# A nanobody against a VCBS domain-containing protein

We begin with a nanobody of 120 residues, set against a VCBS domain-containing protein from Betaproteobacteria.

Target: VITPHTQGDDKGQVKEDTVLSTQGKLDVSDADAGQAHFQTQSDTAGTYGKFSIDSDGHWRYDLNNNDPTIQALTEGETRTETFTVKSADGTTSTVTITIVGTNDTAVISTGAGQVKEDT

Starting design: QVQLQESGGGSVQAGGSLRLSCVASGSTYPFSAMDWYRQAPGKQRELVAGIFGVTYTVYGDFVKGRFTISRDNAKNTVYLQMDSLKPEDTAVYYCAAMDSKRGGYVPMYWGHGTQVTVSS

Structure prediction before any mutation:
Amino acid sequence: VITPHTQGDDKGQVKEDTVLSTQGKLDVSDADAGQAHFQTQSDTAGTYGKFSIDSDGHWRYDLNNNDPTIQALTEGETRTETFTVKSADGTTSTVTITIVGTNDTAVISTGAGQVKEDT
Amino acid sequence: QVQLQESGGGSVQAGGSLRLSCVASGSTYPFSAMDWYRQAPGKQRELVAGIFGVTYTVYGDFVKGRFTISRDNAKNTVYLQMDSLKPEDTAVYYCAAMDSKRGGYVPMYWGHGTQVTVSS
């Protein structure tokens, strides 16, 4: 049986430009102690980032901050993606990632002071 | 409070090497993950390398085997060995850490950055 280590550890949240990775821990229980581990993944490609999990159930998601769809998100807009994890005996579960957009913090001017609002 | 301090940046000719270090303070236990990011002027901050779990590592696609991340949990320190440096590696390199706090939220802590300049 696969369960989150704590409540919410089967979910993660990233935010463009500020929270570019997230992580969690899943637990697996099995009557056969030799089967109480995860099949590993390294840099499994999602739509907007990559997912990894080790045999102990520590997982991470790394946002591709250069993705143009992600950079176009504004405050209040989100995207989600889901990754499947497997135990040694093939039991499955999922990790769901929410990607949150930002308003204007990614487009800070250089501070040159040049304004191009001529009519 | 958690503080991250990078060191080891500098100027080097193309093909050269640098070793970055980042020391975390304000925590008495290892972070669940420690990472290196970089940001060049006018570009978005991007993952260079991360280390998590026991010894699992991830790398940005542009690394192509040239960089190696490692950590010393006893010293709360993460390292980035950068070999075969190219001018396009010129950027500010930031250390980042992720806490293992409960509740589904994982704060991300950032260092102040160290400049790496690679000249042709």
């Amino acid at each position: 049986v696969i369960t989150p280590h704590t409540q919410g550890d089967d979910k993660g949240q990233v935010k463009e430009d500020t929270v570019l990775s997230t992580q969690g821990k899943l637990d697996v229980s099995d009557a056969d102690a030799g089967q109480a581990h995860f099949q590993t993944q390294s840099d499994t490609a999602g739509t907007y980032g990559k997912f990894s999990i080790d045999s102990d159930g520590h997982w991470r998601y790394d946002l591709n901050n250069n993705d143009p769809t992600i950079q176009a998100l504004t405050e209040g807009e989100t995207r989600t993606e889901t990754f499947t994890v497997k135990s040694a005996d093939g039991t499955t579960s999922t990790v769901t990632i929410t990607i949150v957009g930002t308003n204007d913090t990614a487009v800070i001017s250089t501070g040159a002071g040049q304004v191009k609002e001529d009519t | 409070q958690v503080q991250l301090q990078e060191s080891g940046g500098g100027s080097v000719q193309a093909g050269g090497s640098l070793r970055l270090s980042c020391v975390a303070s304000g925590s008495t236990y290892p972070f669940s993950a420690m990472d290196w990011y970089r940001q060049a002027p006018g570009k978005q901050r991007e993952l260079v390398a991360g280390i998590f779990g026991v010894t699992y590592t991830v790398y940005g696609d542009f690394v192509k085997g040239r960089f190696t991340i490692s950590r010393d949990n006893a010293k709360n320190t993460v390292y980035l060995q950068m070999d075969s440096l190219k001018p396009e590696d010129t950027a500010v390199y930031y250390c980042a850490a992720m806490d293992s706090k409960r509740g589904g939220y994982v704060p991300m802590y950032w260092g102040h950055g160290t400049q790496v300049t690679v000249s042709s």

Every structure and outcome here is computed rather than measured, so real binding may differ. Residues are numbered sequentially along each chain, without an antibody numbering scheme.

The nanobody meets the target with both its loops and its framework. In CDR1, D35 forms a salt bridge with target R60. In CDR2, F52 rests on the target strands carrying S52, H58, W59 and R60, while M98 of CDR3 lies along target S21, T22 and Q23. Framework residues Y37, R45 and W110 gather around target L20.

We compare each variant with the baseline, meaning the best design so far. Mutations always belong to the binder.

## CDR2 and the target's strands

Looking first at I51->F with G104->E, the predicted binding verdict is favorable. In CDR2, I51 only grazes target R60, whereas F51 hydrogen bonds to it through the backbone. In CDR3, G104 brushes target Q7, but E104 settles against target K11 and G12 and pairs backbone to backbone with Q13. Binder F52 also gains contact with target I53 and D54, and binder Q44 adds a backbone bond to target N66. We cannot divide the credit, and both mutations enter the baseline.

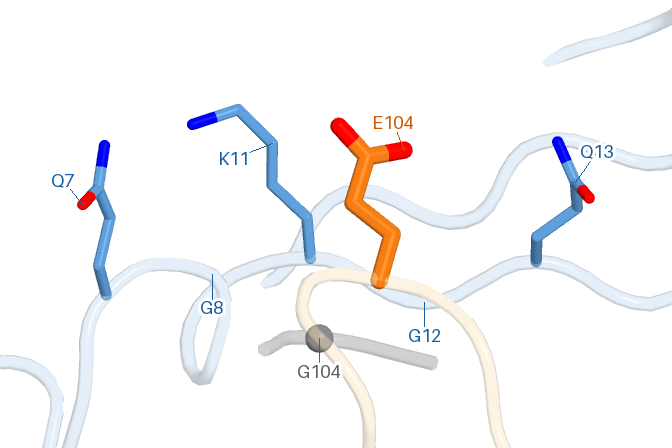
G104->E, with the old residue in gray, the new one in orange, and target Q7, K11, G12 and Q13 in blue. Each close-up shows one of several predicted models, with close polar atoms joined by dashes; a bond that most other predictions lack is treated as absent in the text.

Against this baseline, M98->Y is expected to lose on binding. The tyrosine adds a hydrogen bond to target S21 but gives up methionine's packing against target Q23. Perhaps a flexible chain follows this strand better than a rigid ring does. We keep M98.

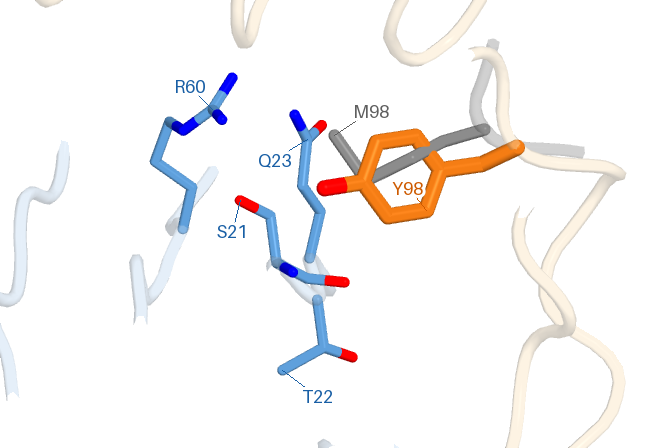
M98->Y beside target S21, T22, Q23 and R60.

Carrying F52->P, the binder is predicted to attach far less firmly. F52 covers target S52, I53, D54 and R60, and with proline no reliable binding arrangement emerges. Losing the broad ring and constraining the backbone could both contribute.

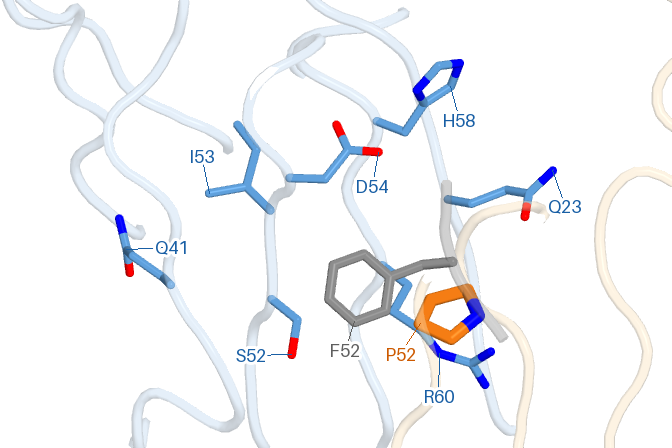
F52->P laid onto the earlier design's pose, with target S52, I53, D54 and R60.

The variant combining V54->Q, V58->H and D99->R is modelled as a much weaker binder. In the baseline, V54 skims target D54, V58 leans on target R60, and D99 has no steady partner. The new complex is too uncertain to read. Histidine might crowd the target arginine, but any of these mutations could be responsible.

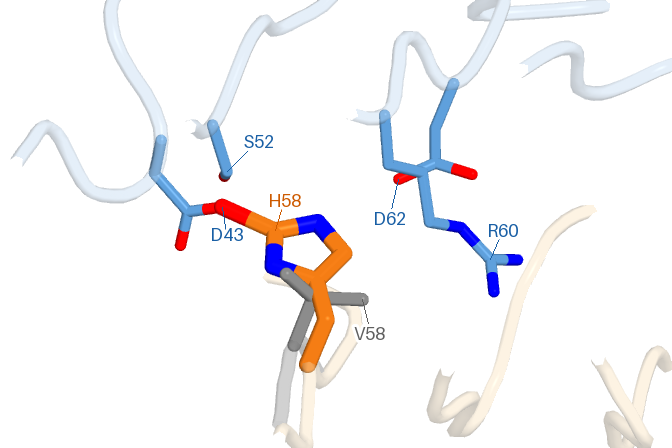
V58->H among target D43, S52, R60 and D62.

The F52->E mutation sharply reduces predicted affinity. You might expect glutamate to pair with target R60, yet the nanobody finds no dependable position. As with proline, the likely cost is the ring's packing across the target strands.

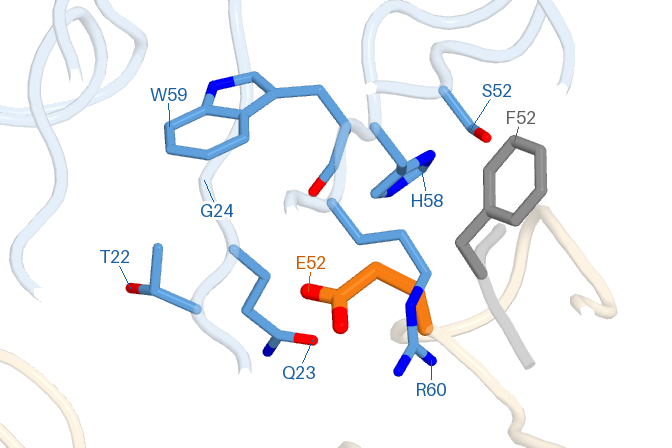
F52->E overlaid on the earlier pose, near target S52, H58, W59 and R60.

With G50->P and G53->R, the computed interaction is greatly weakened. G50 lightly touches target R60, and G53 does the same at target D54 and H58. Their replacements cannot be placed with confidence. These glycines may supply room or backbone freedom around binder F52, and both stay.

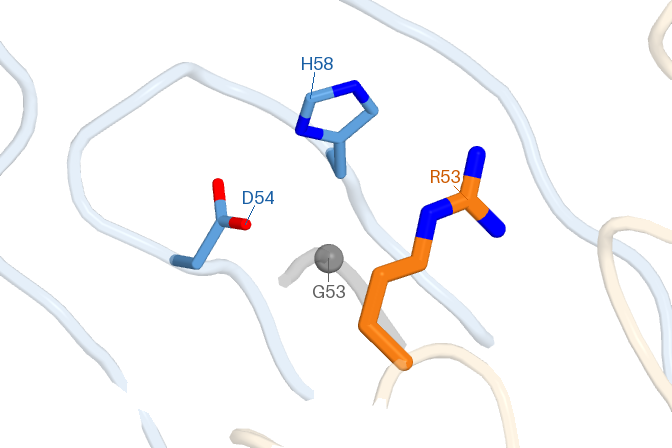
G53->R superimposed on the earlier pose, beside target D54 and H58.

## The loops around target Q13, T22 and Q23

For S100->R, E104->V and V106->N together, the predicted verdict on binding is favorable. V106 makes only glancing contact with target V19, T22 and Q23, while N106 hydrogen bonds to T22 and the backbone of Q23. An amide, able to donate and accept, plausibly suits this polar strand. Binder K101 also gains a bond to target T22.

V104 keeps the packing and backbone pairing of E104, suggesting that these need no negative charge. Position 100 has no steady contact before or after. All three mutations carry forward, their separate contributions unknown.

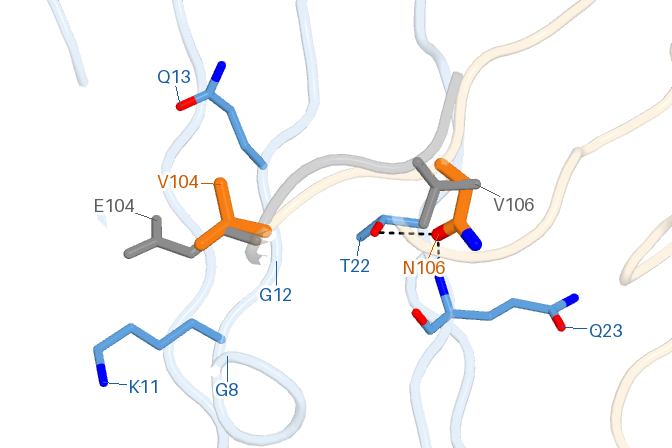
E104->V and V106->N with target K11, G12, Q13, T22 and Q23.

Against the new baseline, F52->W with G103->P and N106->R is expected to lose heavily. The mutations replace the phenyl ring beside target R60, a glycine brushing target Q7 and G8, and the amide bonded to target T22 and Q23. No trustworthy complex results, so added bulk and a stiffer loop are only possible explanations.

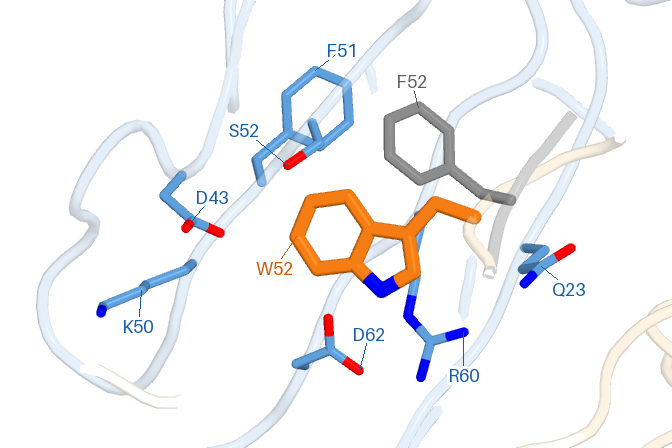
F52->W laid onto the earlier pose, with target Q23, S52, R60 and D62.

Carrying F51->W, F52->Y and Y56->K, the binder is predicted to hold on far more loosely. In the baseline, F51 makes backbone bonds to target Q23 and R60, F52 spans the strands, and Y56 rests against target D54. The variant has no well-defined placement. Staying aromatic at 51 and 52 is apparently no guarantee, though no mutation is isolated here.

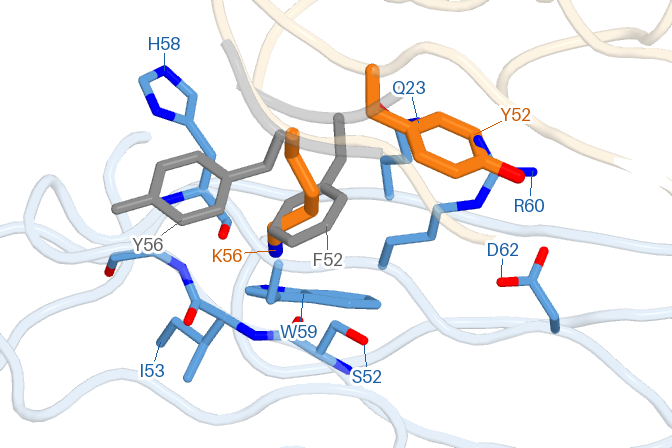
F52->Y and Y56->K overlaid on the earlier pose, near target S52, D54, H58 and R60.

The A33->S variant is modelled as a stronger binder than the baseline. This CDR1 alanine scarcely reaches target Q23 and R60, while serine hydrogen bonds to Q23. With a lone mutation the credit is clear, and the likely reason is that a hydroxyl finds a polar partner while adding little bulk. We adopt S33.

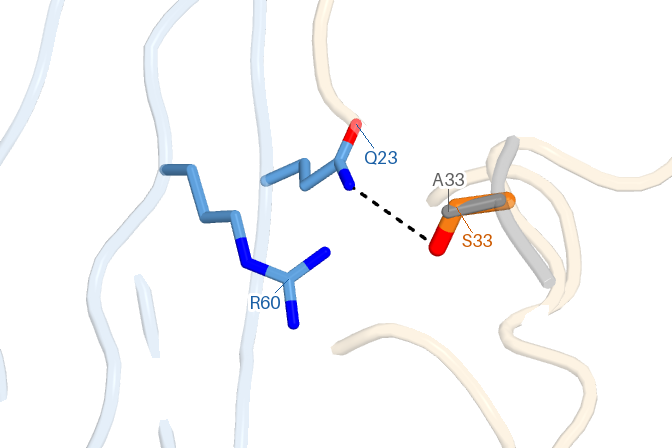
A33->S next to target Q23 and R60.

Together, V104->P and Y105->L reduce predicted affinity. P104 retains the backbone bond to target Q13 but loses valine's packing on target K11. L105 touches target V14, K15 and V19 as well as tyrosine's partner, Q13. Meanwhile, binder N106 loses its bonds to target T22 and Q23, and binder K101 its bond to Q23. The loop seems to pay for new packing with its neighbors' hydrogen bonds, and the baseline stands.

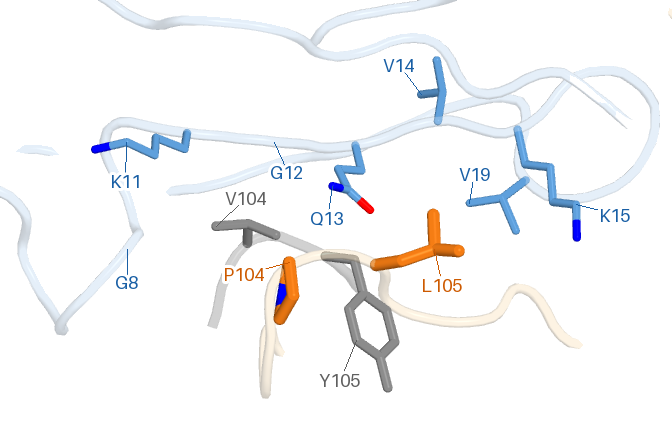
V104->P and Y105->L along target K11, Q13, V14, K15 and V19.

With Y56->K and Y105->H, the computed interaction is strengthened. The contacts do not explain why: position 56 still lies against target D54, and 105 against target Q13. Lysine may benefit from the aspartate's negative charge, although no salt bridge appears. Both mutations join the baseline. Since K56 is tolerated here, its earlier poor showing probably owes more to the accompanying changes at 51 and 52.

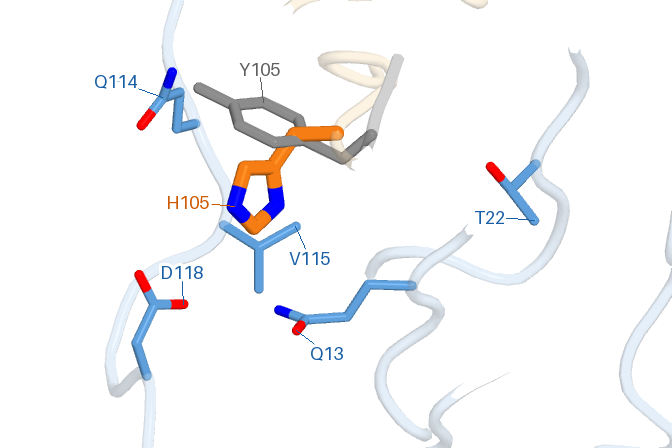
Y105->H with target Q13, T22, Q114 and V115.

## Across the face, from target R60 to the CDR3 contacts

Looking at V58->T with Y109->L, the predicted verdict is strongly unfavorable. V58 sits against target R60 and Y109 against target G111 and A112, and the variant has no convincing fit. Threonine brings polarity to a packing site, and leucine removes a flat ring. Either could matter.

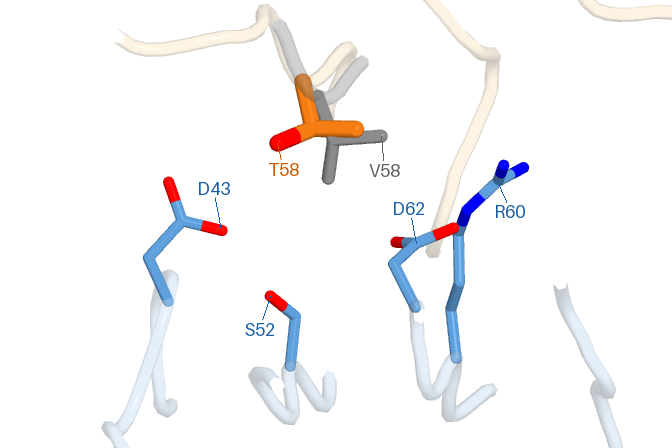
V58->T superimposed on the earlier pose, among target D43, S52, R60 and D62.

Against the baseline, S33->T with F52->L is expected to lose on binding. T33 loses serine's hydrogen bond to target Q23. L52 reaches the same target residues as phenylalanine, so a hydrophobic substitute can preserve the arrangement. However, binder K56 leaves target D54, and binder D61 comes close to the like-charged target D43. A new bond from binder H105 to target Q13 apparently does not compensate.

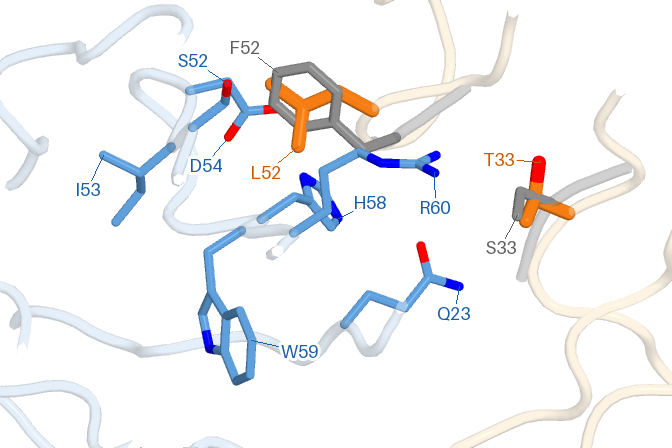
F52->L and S33->T facing target Q23, S52, H58, W59 and R60.

Carrying G50->P and N106->E, the binder is predicted to attach much less firmly. Its position on the target becomes uncertain, as it does in the other variant with proline at 50, beside target R60. Glutamate also lacks the side-chain donor that asparagine can offer target T22 and Q23, so both mutations remain suspects.

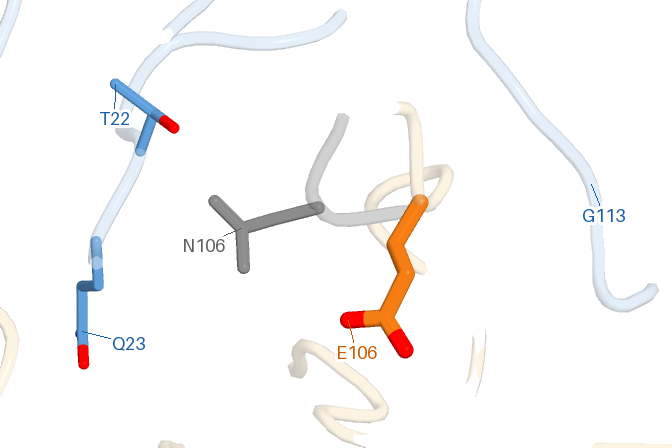
N106->E laid onto the earlier pose, beside target T22, Q23 and G113.

The S33->I variant is modelled as a weaker binder. Isoleucine presses against target Q23 without serine's hydrogen bond, and binder F51 loses its backbone bond to that residue, although binder H105 gains a bond to target Q13. Taken with alanine and threonine, this suggests that position 33 needs both small size and a well-placed hydroxyl.

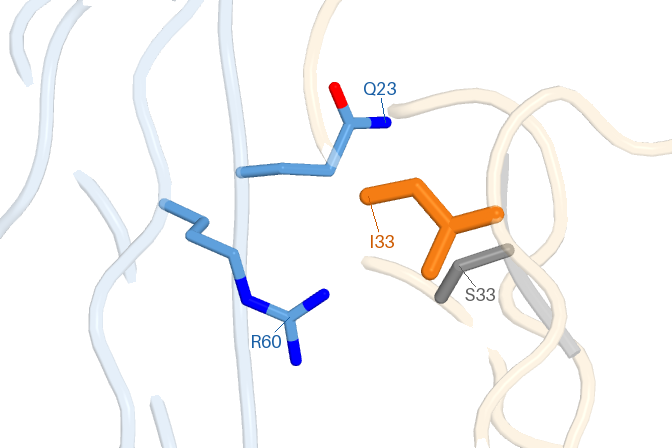
S33->I next to target Q23 and R60.

The F51->D mutation greatly reduces predicted affinity. F51 bonds to target Q23 and R60 through its backbone, which aspartate could do in principle, yet no reliable complex forms. The hydrophobic side chain may support the shape of CDR2 in a way that a charged one cannot.

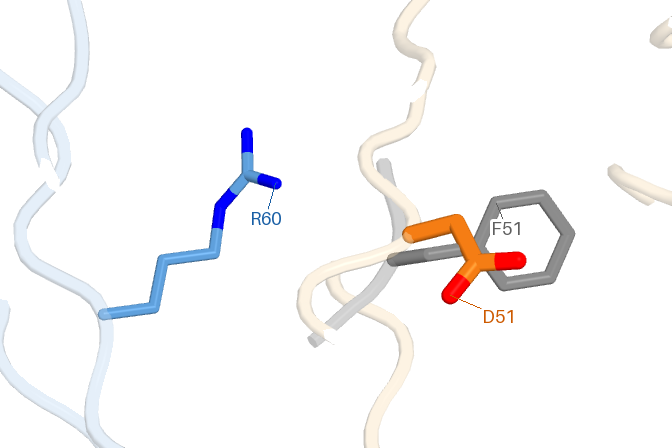
F51->D overlaid on the earlier pose, near target R60.

With D35->Y and V104->D, the computed interaction is severely weakened. Tyrosine cannot make the salt bridge from D35 to target R60, and aspartate replaces a valine nestled against target K11 and G12. The variant's placement is unresolved. Because position 104 accepts glutamate in an earlier baseline, the lost bridge is the likelier cause. We keep neither mutation.

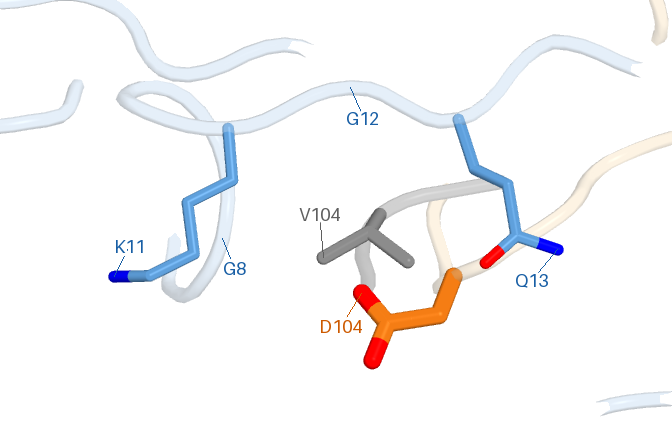
V104->D superimposed on the earlier pose, with target G8, K11, G12 and Q13.

## The whole interface

The best design carries A33->S, I51->F, Y56->K, S100->R, G104->V, Y105->H and V106->N. It is predicted to bind far better than the start, with a confidently modelled interface.

Final design: QVQLQESGGGSVQAGGSLRLSCVASGSTYPFSSMDWYRQAPGKQRELVAGFFGVTKTVYGDFVKGRFTISRDNAKNTVYLQMDSLKPEDTAVYYCAAMDRKRGVHNPMYWGHGTQVTVSS

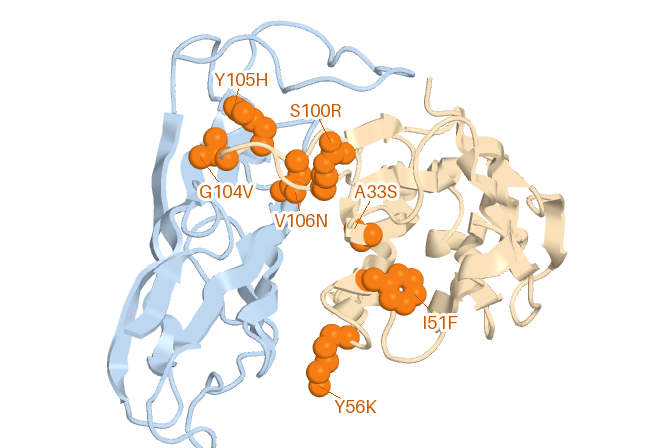
The final complex, with the target in pale blue, the binder in pale orange, and side chains that differ from the start as orange spheres.

So what does this target want? Around target R60, the predictions favor an acidic residue at binder position 35, phenylalanines at 51 and 52, and a compact hydrophobic valine at 58. Along target S21 to Q23, they favor a small hydroxyl at binder 33, a flexible methionine at 98, and hydrogen bonds from K101 and N106. Binder 104 should pack beside target K11 while pairing its backbone with Q13. Binder K56 and H105 are favored as a pair. The framework packing around target L20 and the bridge from binder D61 to target K50 persist, though no variant tests them.

The predictions disfavor proline or glutamate at binder 52, aspartate at 51, tyrosine at 98 and extra bulk at 33. Less certainly, because those mutations come in groups, they argue against replacing the CDR2 glycines or putting new prolines into CDR3. Above all, they favor adding contacts while preserving the packing and hydrogen bonds nearby.